The target was a thioesterase from Gordonia, or possibly a single domain of that enzyme. The site was a patch of its strands together with the loops bordering them, and the binder was a three-helix minibinder of 66 residues.

Target sequence: MSPSGATTVSLQLRWGDMDVNKHVNNVQFARLFEESRVRTFAEWFEGKSVVLPILVARQVIEFRAVLEYSFDPVTITTGVSRIGRTSYTLTAVLADPSGLVCAVAETTLVAIDPSTSRPRPISDDGRAILESHRIEPQPMHTN

Starting design: SEEAERFREALKKYLAEGKLEGYYYEMRDYAQRKMDEAKQAGDEEAYKHYKEIYDTAVEQIKELKQ

Here is the predicted structure of the unmutated complex.
């Protein structure tokens, strides 16, 4: 079956990210999601000039299970859950080596004009690439 | 491994469909099968391992219903 829009990357955990109980510290999930985003965009855009500076406008992370240290990599699976005129949202799921989901993140990004530092419309080429990675939204528990 | 690849593909499918809860059900069912196999083999360590996975998936399903 062809990919359904989502892309998976693998990341090694760092011993220094652990708390005293050998669990990944909650603040480090944000770092892991950021690293995964950089690698995912490198893959989606493959050095194309359509990659523009972005600003993270909002991020929500739901912690679903403890992530313990392991020499085996974790995976983060990412897709585009919303595309607007100047902004878009990524939904990403972090799973441990056994496949257990540990965290889910929604990150809203704004395309920035590098010469003015102001929001700008997503370019047509950038939009086409984001659309090819479109997924259906997940409900977040934000009530 | 083949199992790891299968779970990666399942996660991609469920995430893309906006139905992540389906992945939790699959993980629960998988863990149950592995617990049954471990019990039949007398493998106490494997049983404890998969029971922890099973219990975590069950809790994730419960949280979706709230």
């Amino acid at each position: 079956m062809s990919p359904s829009g989502a892309t998976t990357v693998s990341l090694q955990l760092r011993w220094g990210d652990m708390d005293v109980n050998k669990h990944v510290n909650n603040v480090q999930f944000a770092r892991l999601f950021e690293e995964s985003r950089v690698r995912t965009f490198a893959e989606w855009f493959e050095g194309k000039s359509v990659v523009l500076p972005i600003l993270v406008a909002r991020q929500v992370i739901e912690f679903r299970a403890v992530l313990e240290y392991s020499f085996d990599p974790v995976t983060i699976t990412t897709g585009v859950s919303r595309i607007g005129r100047t902004s878009y949202t990524l939904t990403a799921v972090l799973a441990d080596p056994s496949g257990l989901v540990c965290a889910v993140a929604e990150t809203t990004l704004v395309a920035i004009d590098p010469s003015t530092s102001r929001p700008r419309p997503i370019s047509d080429d950038g939009r086409a690439i984001l659309e090819s990675h479109r997924i259906e939204p997940q409900p977040m528990h934000t009530n | 491994s083949e199992e790891a690849e299968r779970f990666r593909e399942a996660l991609k499918k469920y995430l893309a469909e906006g139905k992540l809860e389906g992945y939790y059900y699959e993980m629960r069912d998988y863990a149950q099968r592995k617990m049954d196999e471990a019990k039949q083999a007398g493998d106490e360590e494997a049983y404890k391992h998969y029971k922890e996975i099973y219990d975590t998936a069950v809790e994730q399903i419960k949280e979706l219903k709230q």

At the start, binder helix 1 lay across the target's strand residues T77 and V93 and reached its loop from I135 to Q138. Helices 2 and 3 met the target's G99 to V101 loop and its R64. Every verdict on binding came from rating a predicted interface, so neither structures nor outcomes were measured. Each variant was built from, and compared with, the best design up to that point, called the working design.

The first variant changed Y to I at position 24 in helix 2, where the tyrosine had hydrogen-bonded to target R64 and rested against V101. It ranked worse. The binder adopted a different pose, with the isoleucine against target V110, which suggested that the tyrosine had helped to set the original orientation.

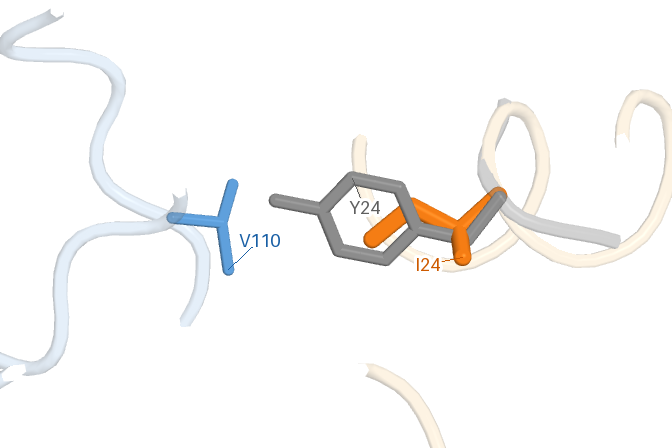
Y to I at position 24, with the earlier binder laid onto the new pose, the old side chain in gray, the new one in orange and target V110 in blue. Each close-up shows one of several predicted models, with close polar atoms joined by dashes; the text goes by what most predictions agree on, which may be fewer bonds.

In helix 1, F to M at position 7 replaced a residue with no consistent target contact. The variant ranked better and became the working design. The methionine made no consistent contact either, but binder M27 now met target L100 and binder H49 hydrogen-bonded to target S98. The benefit was probably indirect, perhaps from a flexible side chain letting the helices settle differently.

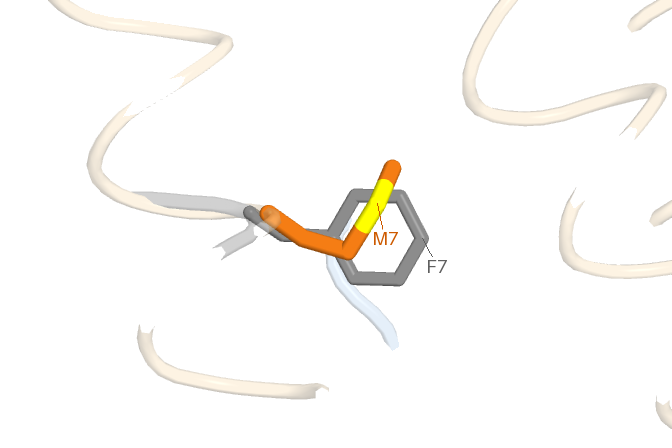
F to M at position 7, with no target residue near enough to be drawn.

E to Y at position 63 altered a helix 3 residue that also lacked a lasting contact with the target. Computed binding went down. The tyrosine found no stable partner, while the backbone hydrogen bond to target E136 moved from binder A16 to L15. Binder A16 also lost target I135, and binder L20 lost target V93, so the cost may have come from a shift in how the binder sat.

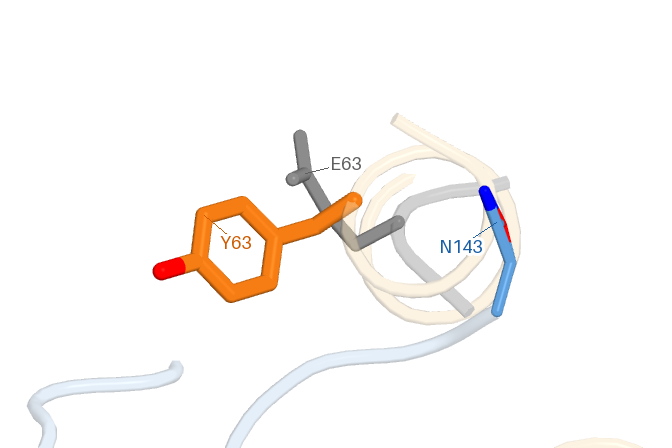
E to Y at position 63, shown with target N143.

Also in helix 3, Q to H at position 60 replaced a glutamine that had hydrogen-bonded to the backbone of target R64 and V101. This variant was predicted to bind more tightly, and the histidine was carried forward. Its ring lay against target R64 and binder A16 gained target S4, although binder Y23 and M27 stopped packing against target G99. These contacts did not clearly explain the improvement.

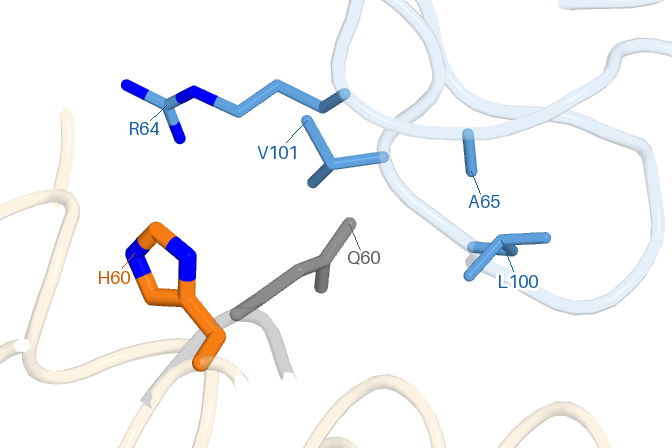
Q to H at position 60, among target R64, A65, L100 and V101.

The next substitution was H to D at position 49, the helix 3 residue that hydrogen-bonded to target S98. It was predicted to be severely damaging, and the binder could no longer be placed reliably on the target. Aspartate is shorter than histidine and negatively charged, so it may have failed to reach the serine or been costly to bury beside that loop.

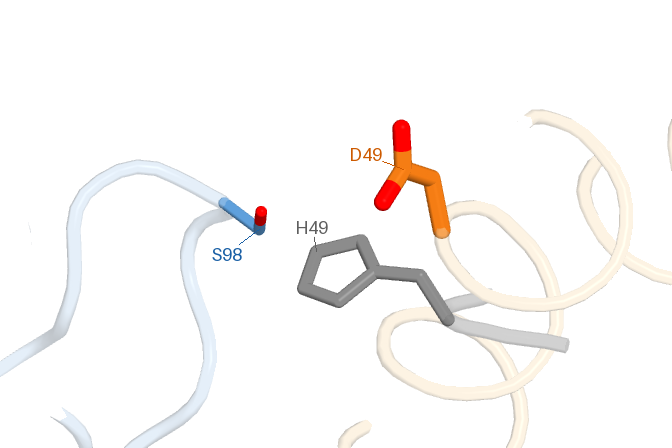
H to D at position 49 near target S98, with the variant laid onto the earlier design's pose.

In helix 2, Y to L at position 23 replaced a tyrosine that had hydrogen-bonded to the backbone of target G99 and leaned on V101. The variant ranked far worse, and no dependable binding arrangement emerged. Leucine kept some hydrophobic character but offered neither the ring nor the hydroxyl, either of which could have been needed to hold this loop.

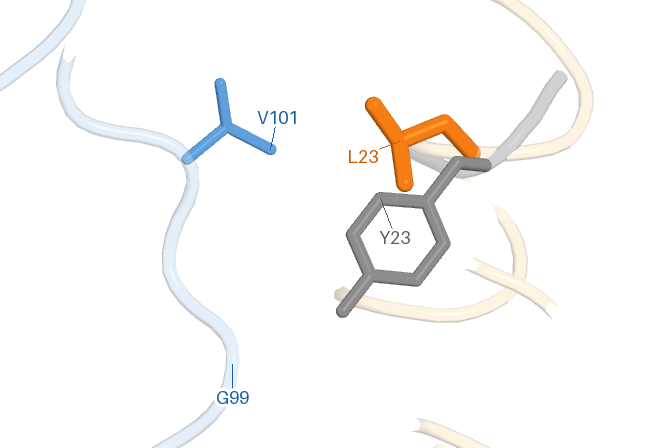
Y to L at position 23, overlaid on the earlier pose beside target G99 and V101.

L to V at position 15 shortened a helix 1 side chain that had nestled among target T77, V93 and I135, with a backbone hydrogen bond to Q138. The variant was predicted to bind more weakly. Valine kept those contacts except I135, which binder A16 also lost. Binder L11 left target V93, and binder M27 moved from target L100 to G99. Valine was probably too short to bridge the strands and the neighboring loop.

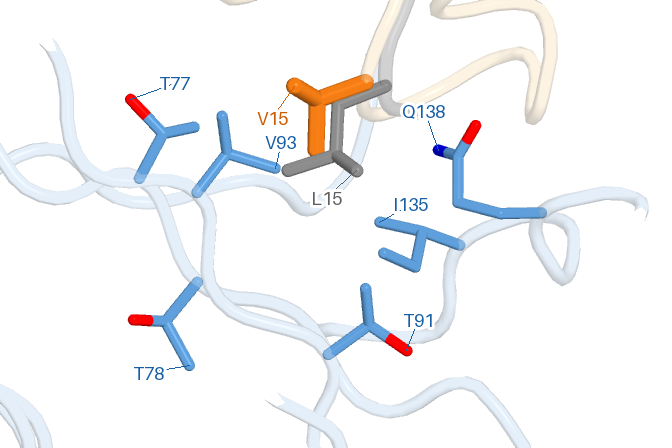
L to V at position 15, with target T77, V93, I135 and Q138 among the surrounding residues.

M to L at position 27 exchanged the helix 2 residue that lay against target L100. This variant outperformed the working design in silico and took its place, now carrying M7, H60 and L27. The leucine kept the L100 contact, while binder H60 lost its packing against target R64. With no contact gained, one plausible reason was that leucine, being less flexible, gave up less freedom in filling the same hydrophobic space.

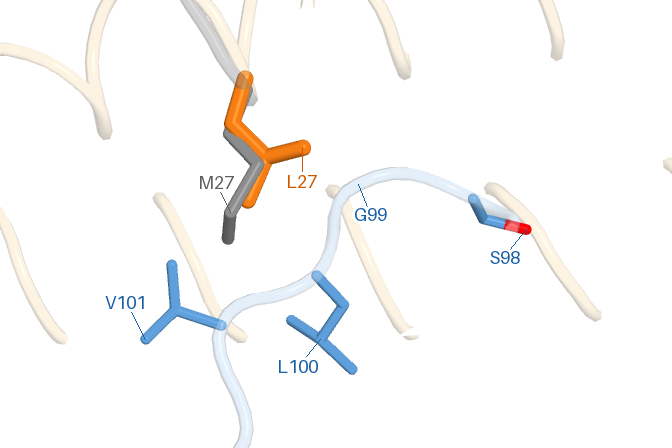
M to L at position 27, facing target S98, G99, L100 and V101.

Y to E at position 24 put an acid in place of the tyrosine that hydrogen-bonded to target R64. Computed binding fell, even though the glutamate formed a salt bridge with R64 and binder H60 gained contacts with target R64 and V101. An exposed charge pair may have been worth less than the aromatic ring, a reading that also fitted the result with isoleucine.

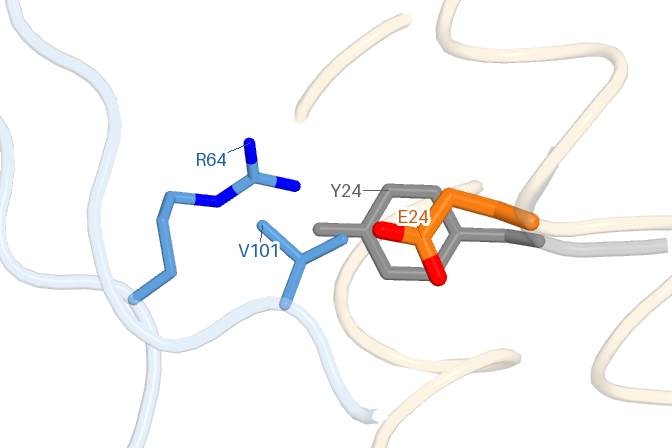
Y to E at position 24, next to target R64 and V101.

Back in helix 1, K to R at position 12 replaced a lysine that had lain along target A6 and T77. The substitution was predicted to be tolerated, ranking about the same, and the working design kept its lysine. Arginine preserved both contacts and added a hydrogen bond to target T8, which perhaps did little more than replace a bond to water.

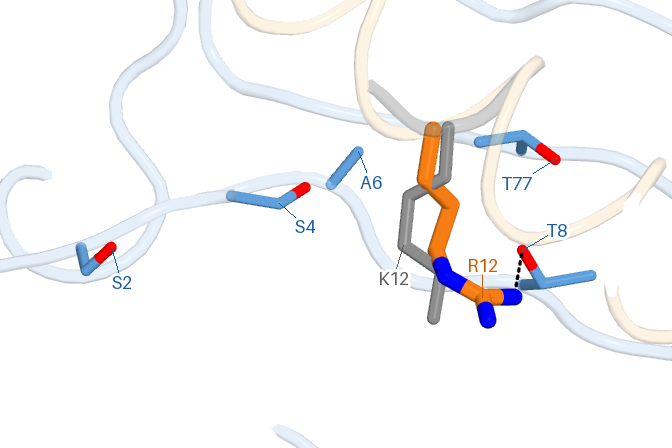
K to R at position 12, with target S2, S4, A6, T8 and T77.

Y to Q at position 30 changed a helix 2 residue that had only grazed target S98. Computed binding dropped sharply, leaving no trustworthy model of the complex. So slight a contact could not account for the loss. The ring may instead have supported the binder's own helix packing near the target loop.

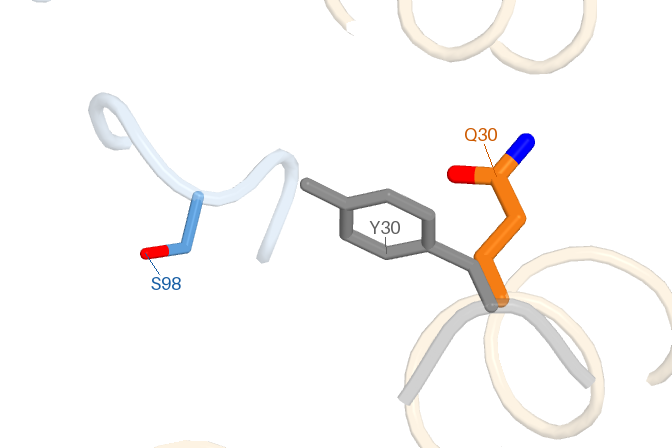
Y to Q at position 30 beside target S98, with the variant superimposed on the earlier pose.

Y to Q at position 23 returned to the tyrosine that bonded to the target's G99 backbone and touched V101. The variant underperformed badly in silico, and its position on the target was uncertain. Since neither hydrophobic leucine nor hydrogen-bonding glutamine could stand in, the position appeared to need tyrosine's combination of reach, flat surface and polar tip.

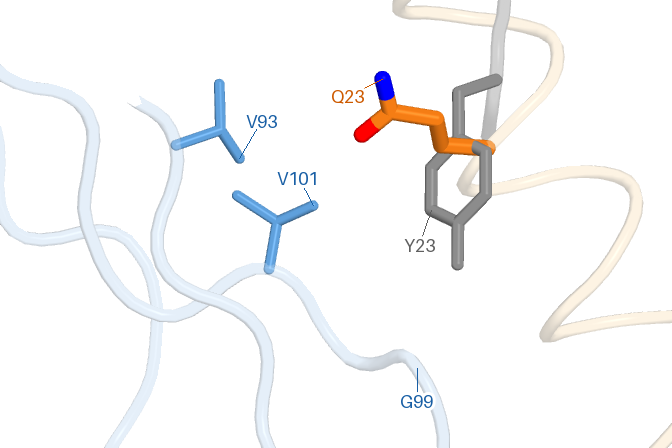
Y to Q at position 23, placed on the earlier pose with target V93, G99 and V101.

L to F at position 27 enlarged the side chain that sat against target L100. It ranked far worse. The phenylalanine spread over target S98, G99 and L100, and binder H60 gained a hydrogen bond to the target's R64 backbone, but binder H49 lost its bond to S98. The ring probably crowded the loop, so that touching more of it made for a poorer fit.

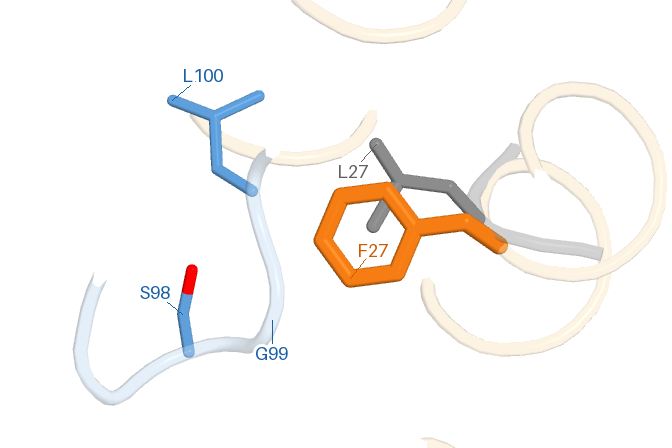
L to F at position 27, alongside target S98, G99 and L100.

L to M at position 15 put a longer, unbranched chain where leucine had contacted target T77, V93, I135 and Q138. The variant was predicted to bind more weakly. Methionine retained these partners and also reached target T78, T91 and A92, while binder K12 lost target T77. Taken with the valine result, this suggested that leucine's particular size and shape mattered more than the breadth of contact.

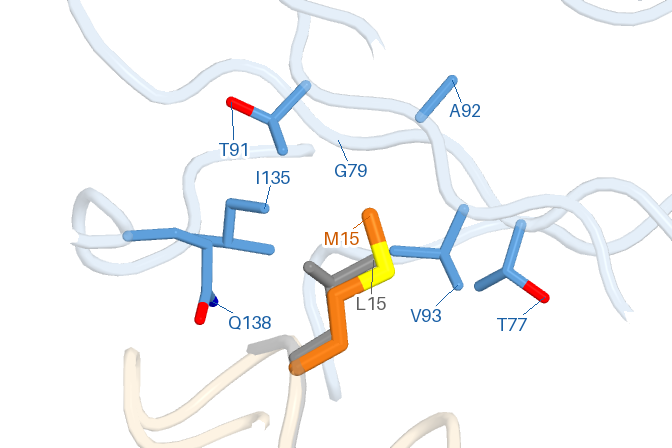
L to M at position 15, with target residues including T77, T91, A92, V93 and I135.

L to Q at position 27 swapped the leucine resting on target L100 for a polar residue of similar size. This was predicted to be highly damaging. The glutamine only brushed target S98, G99 and L100, although binder H60 regained its packing against target R64. An amide was probably a poor partner for the nonpolar L100, which both methionine and leucine had engaged.

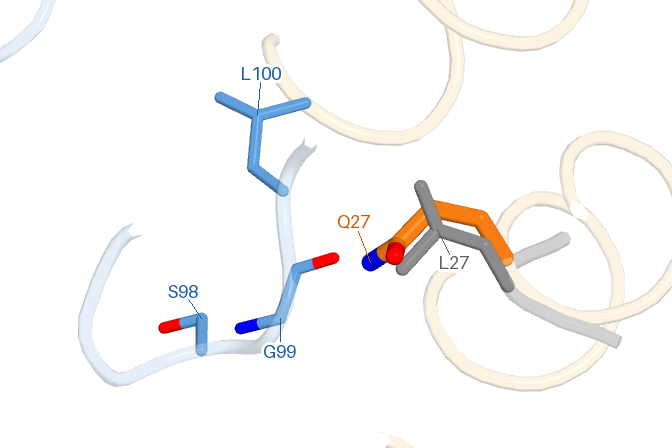
L to Q at position 27, opposite target S98, G99 and L100.

In helix 1, L to M at position 11 replaced a leucine in contact with target V93. The variant underperformed in silico. Methionine touched both target V93 and T77, but binder K12 lost T77, so the longer chain may simply have displaced its neighbor while adding flexibility.

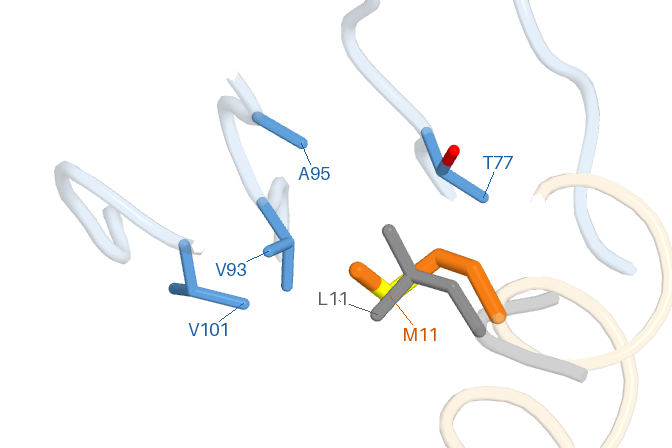
L to M at position 11, near target T77, V93, A95 and V101.

G to H at position 18 added a side chain in the loop between binder helices 1 and 2, where glycine had skimmed the target from E136 to P139. It ranked far worse, with no convincing placement of the binder. Glycine can adopt backbone angles that other residues resist, so histidine may have strained the turn, or it may have collided with the target loop.

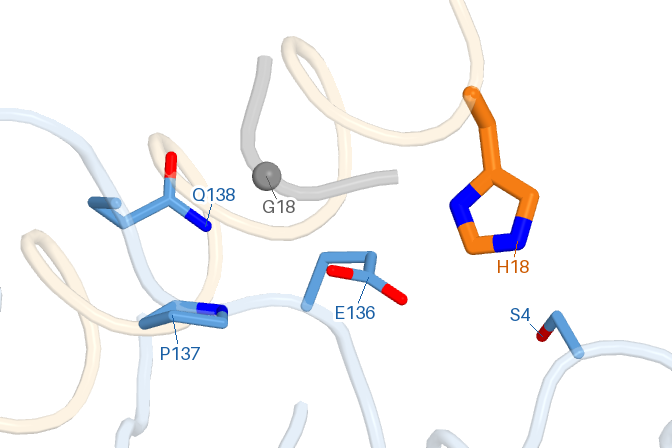
G to H at position 18, laid onto the earlier pose with target S4, E136, P137 and Q138.

E to R at position 17 reversed the charge of a helix 1 residue in glancing contact with target E136. Computed binding went down. The arginine stayed just as marginal and formed no salt bridge with E136, so the contacts left the decline unexplained.

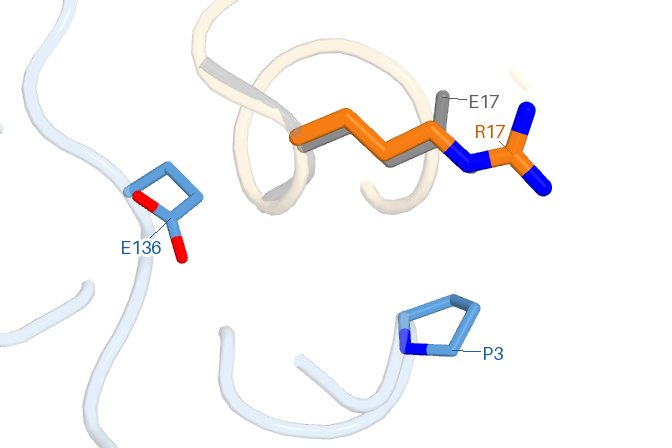
E to R at position 17, shown with target P3 and E136.

The best design overall combined F to M at position 7, Q to H at position 60 and M to L at position 27. It ranked far better than the starting design, and its interface was predicted with confidence.

Final design: SEEAERMREALKKYLAEGKLEGYYYELRDYAQRKMDEAKQAGDEEAYKHYKEIYDTAVEHIKELKQ

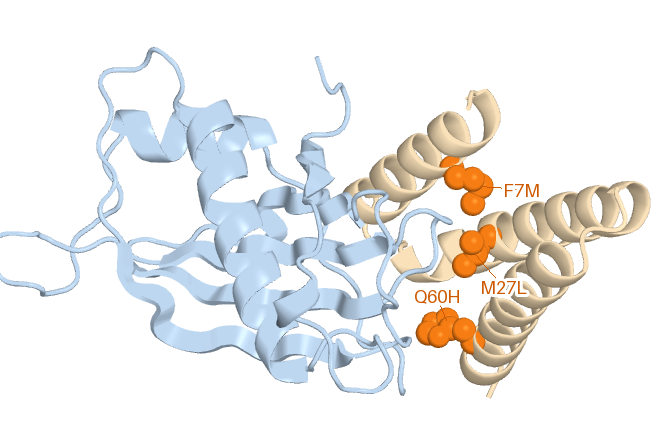
The whole final complex, with the target in pale blue, the binder in pale orange and the substituted side chains M7, L27 and H60 as orange spheres.

Overall, the predictions favored a binder that laid well-fitted hydrophobic side chains on the target's strands and held the flanking loops with hydrogen bonds. Binder L11, L15 and L20 covered target V93, with L15 also spanning T77 and I135. Leucine was preferred to methionine at positions 11 and 15, and to valine at 15. Backbone hydrogen bonds tied binder L15, A16 and L20 to the target's E136 to Q138 stretch, beside a binder turn that fared better with E17 and G18 intact. Position 12 accepted either lysine or arginine.

At the target's S98 to V101 loop, the predictions favored tyrosine at binder position 23 for the G99 backbone, histidine at 49 for S98, and a medium-sized aliphatic residue at 27, preferably leucine, which joined binder I53 and T56 around target L100. Target R64 was met by binder Y24 and by a salt bridge from binder E21, a position that was never varied. Binder M7, Y30 and H60 were also favored, despite little direct contact in the final model.

The changes to avoid, on this computed evidence, were removing the tyrosines at binder positions 23, 24 and 30, putting a bulky or polar residue at 27, placing aspartate at 49 or tyrosine at 63, and giving the turn at 18 a large side chain. Extra contacts alone were a poor guide, since several variants touched more of the target and were still predicted to bind more weakly.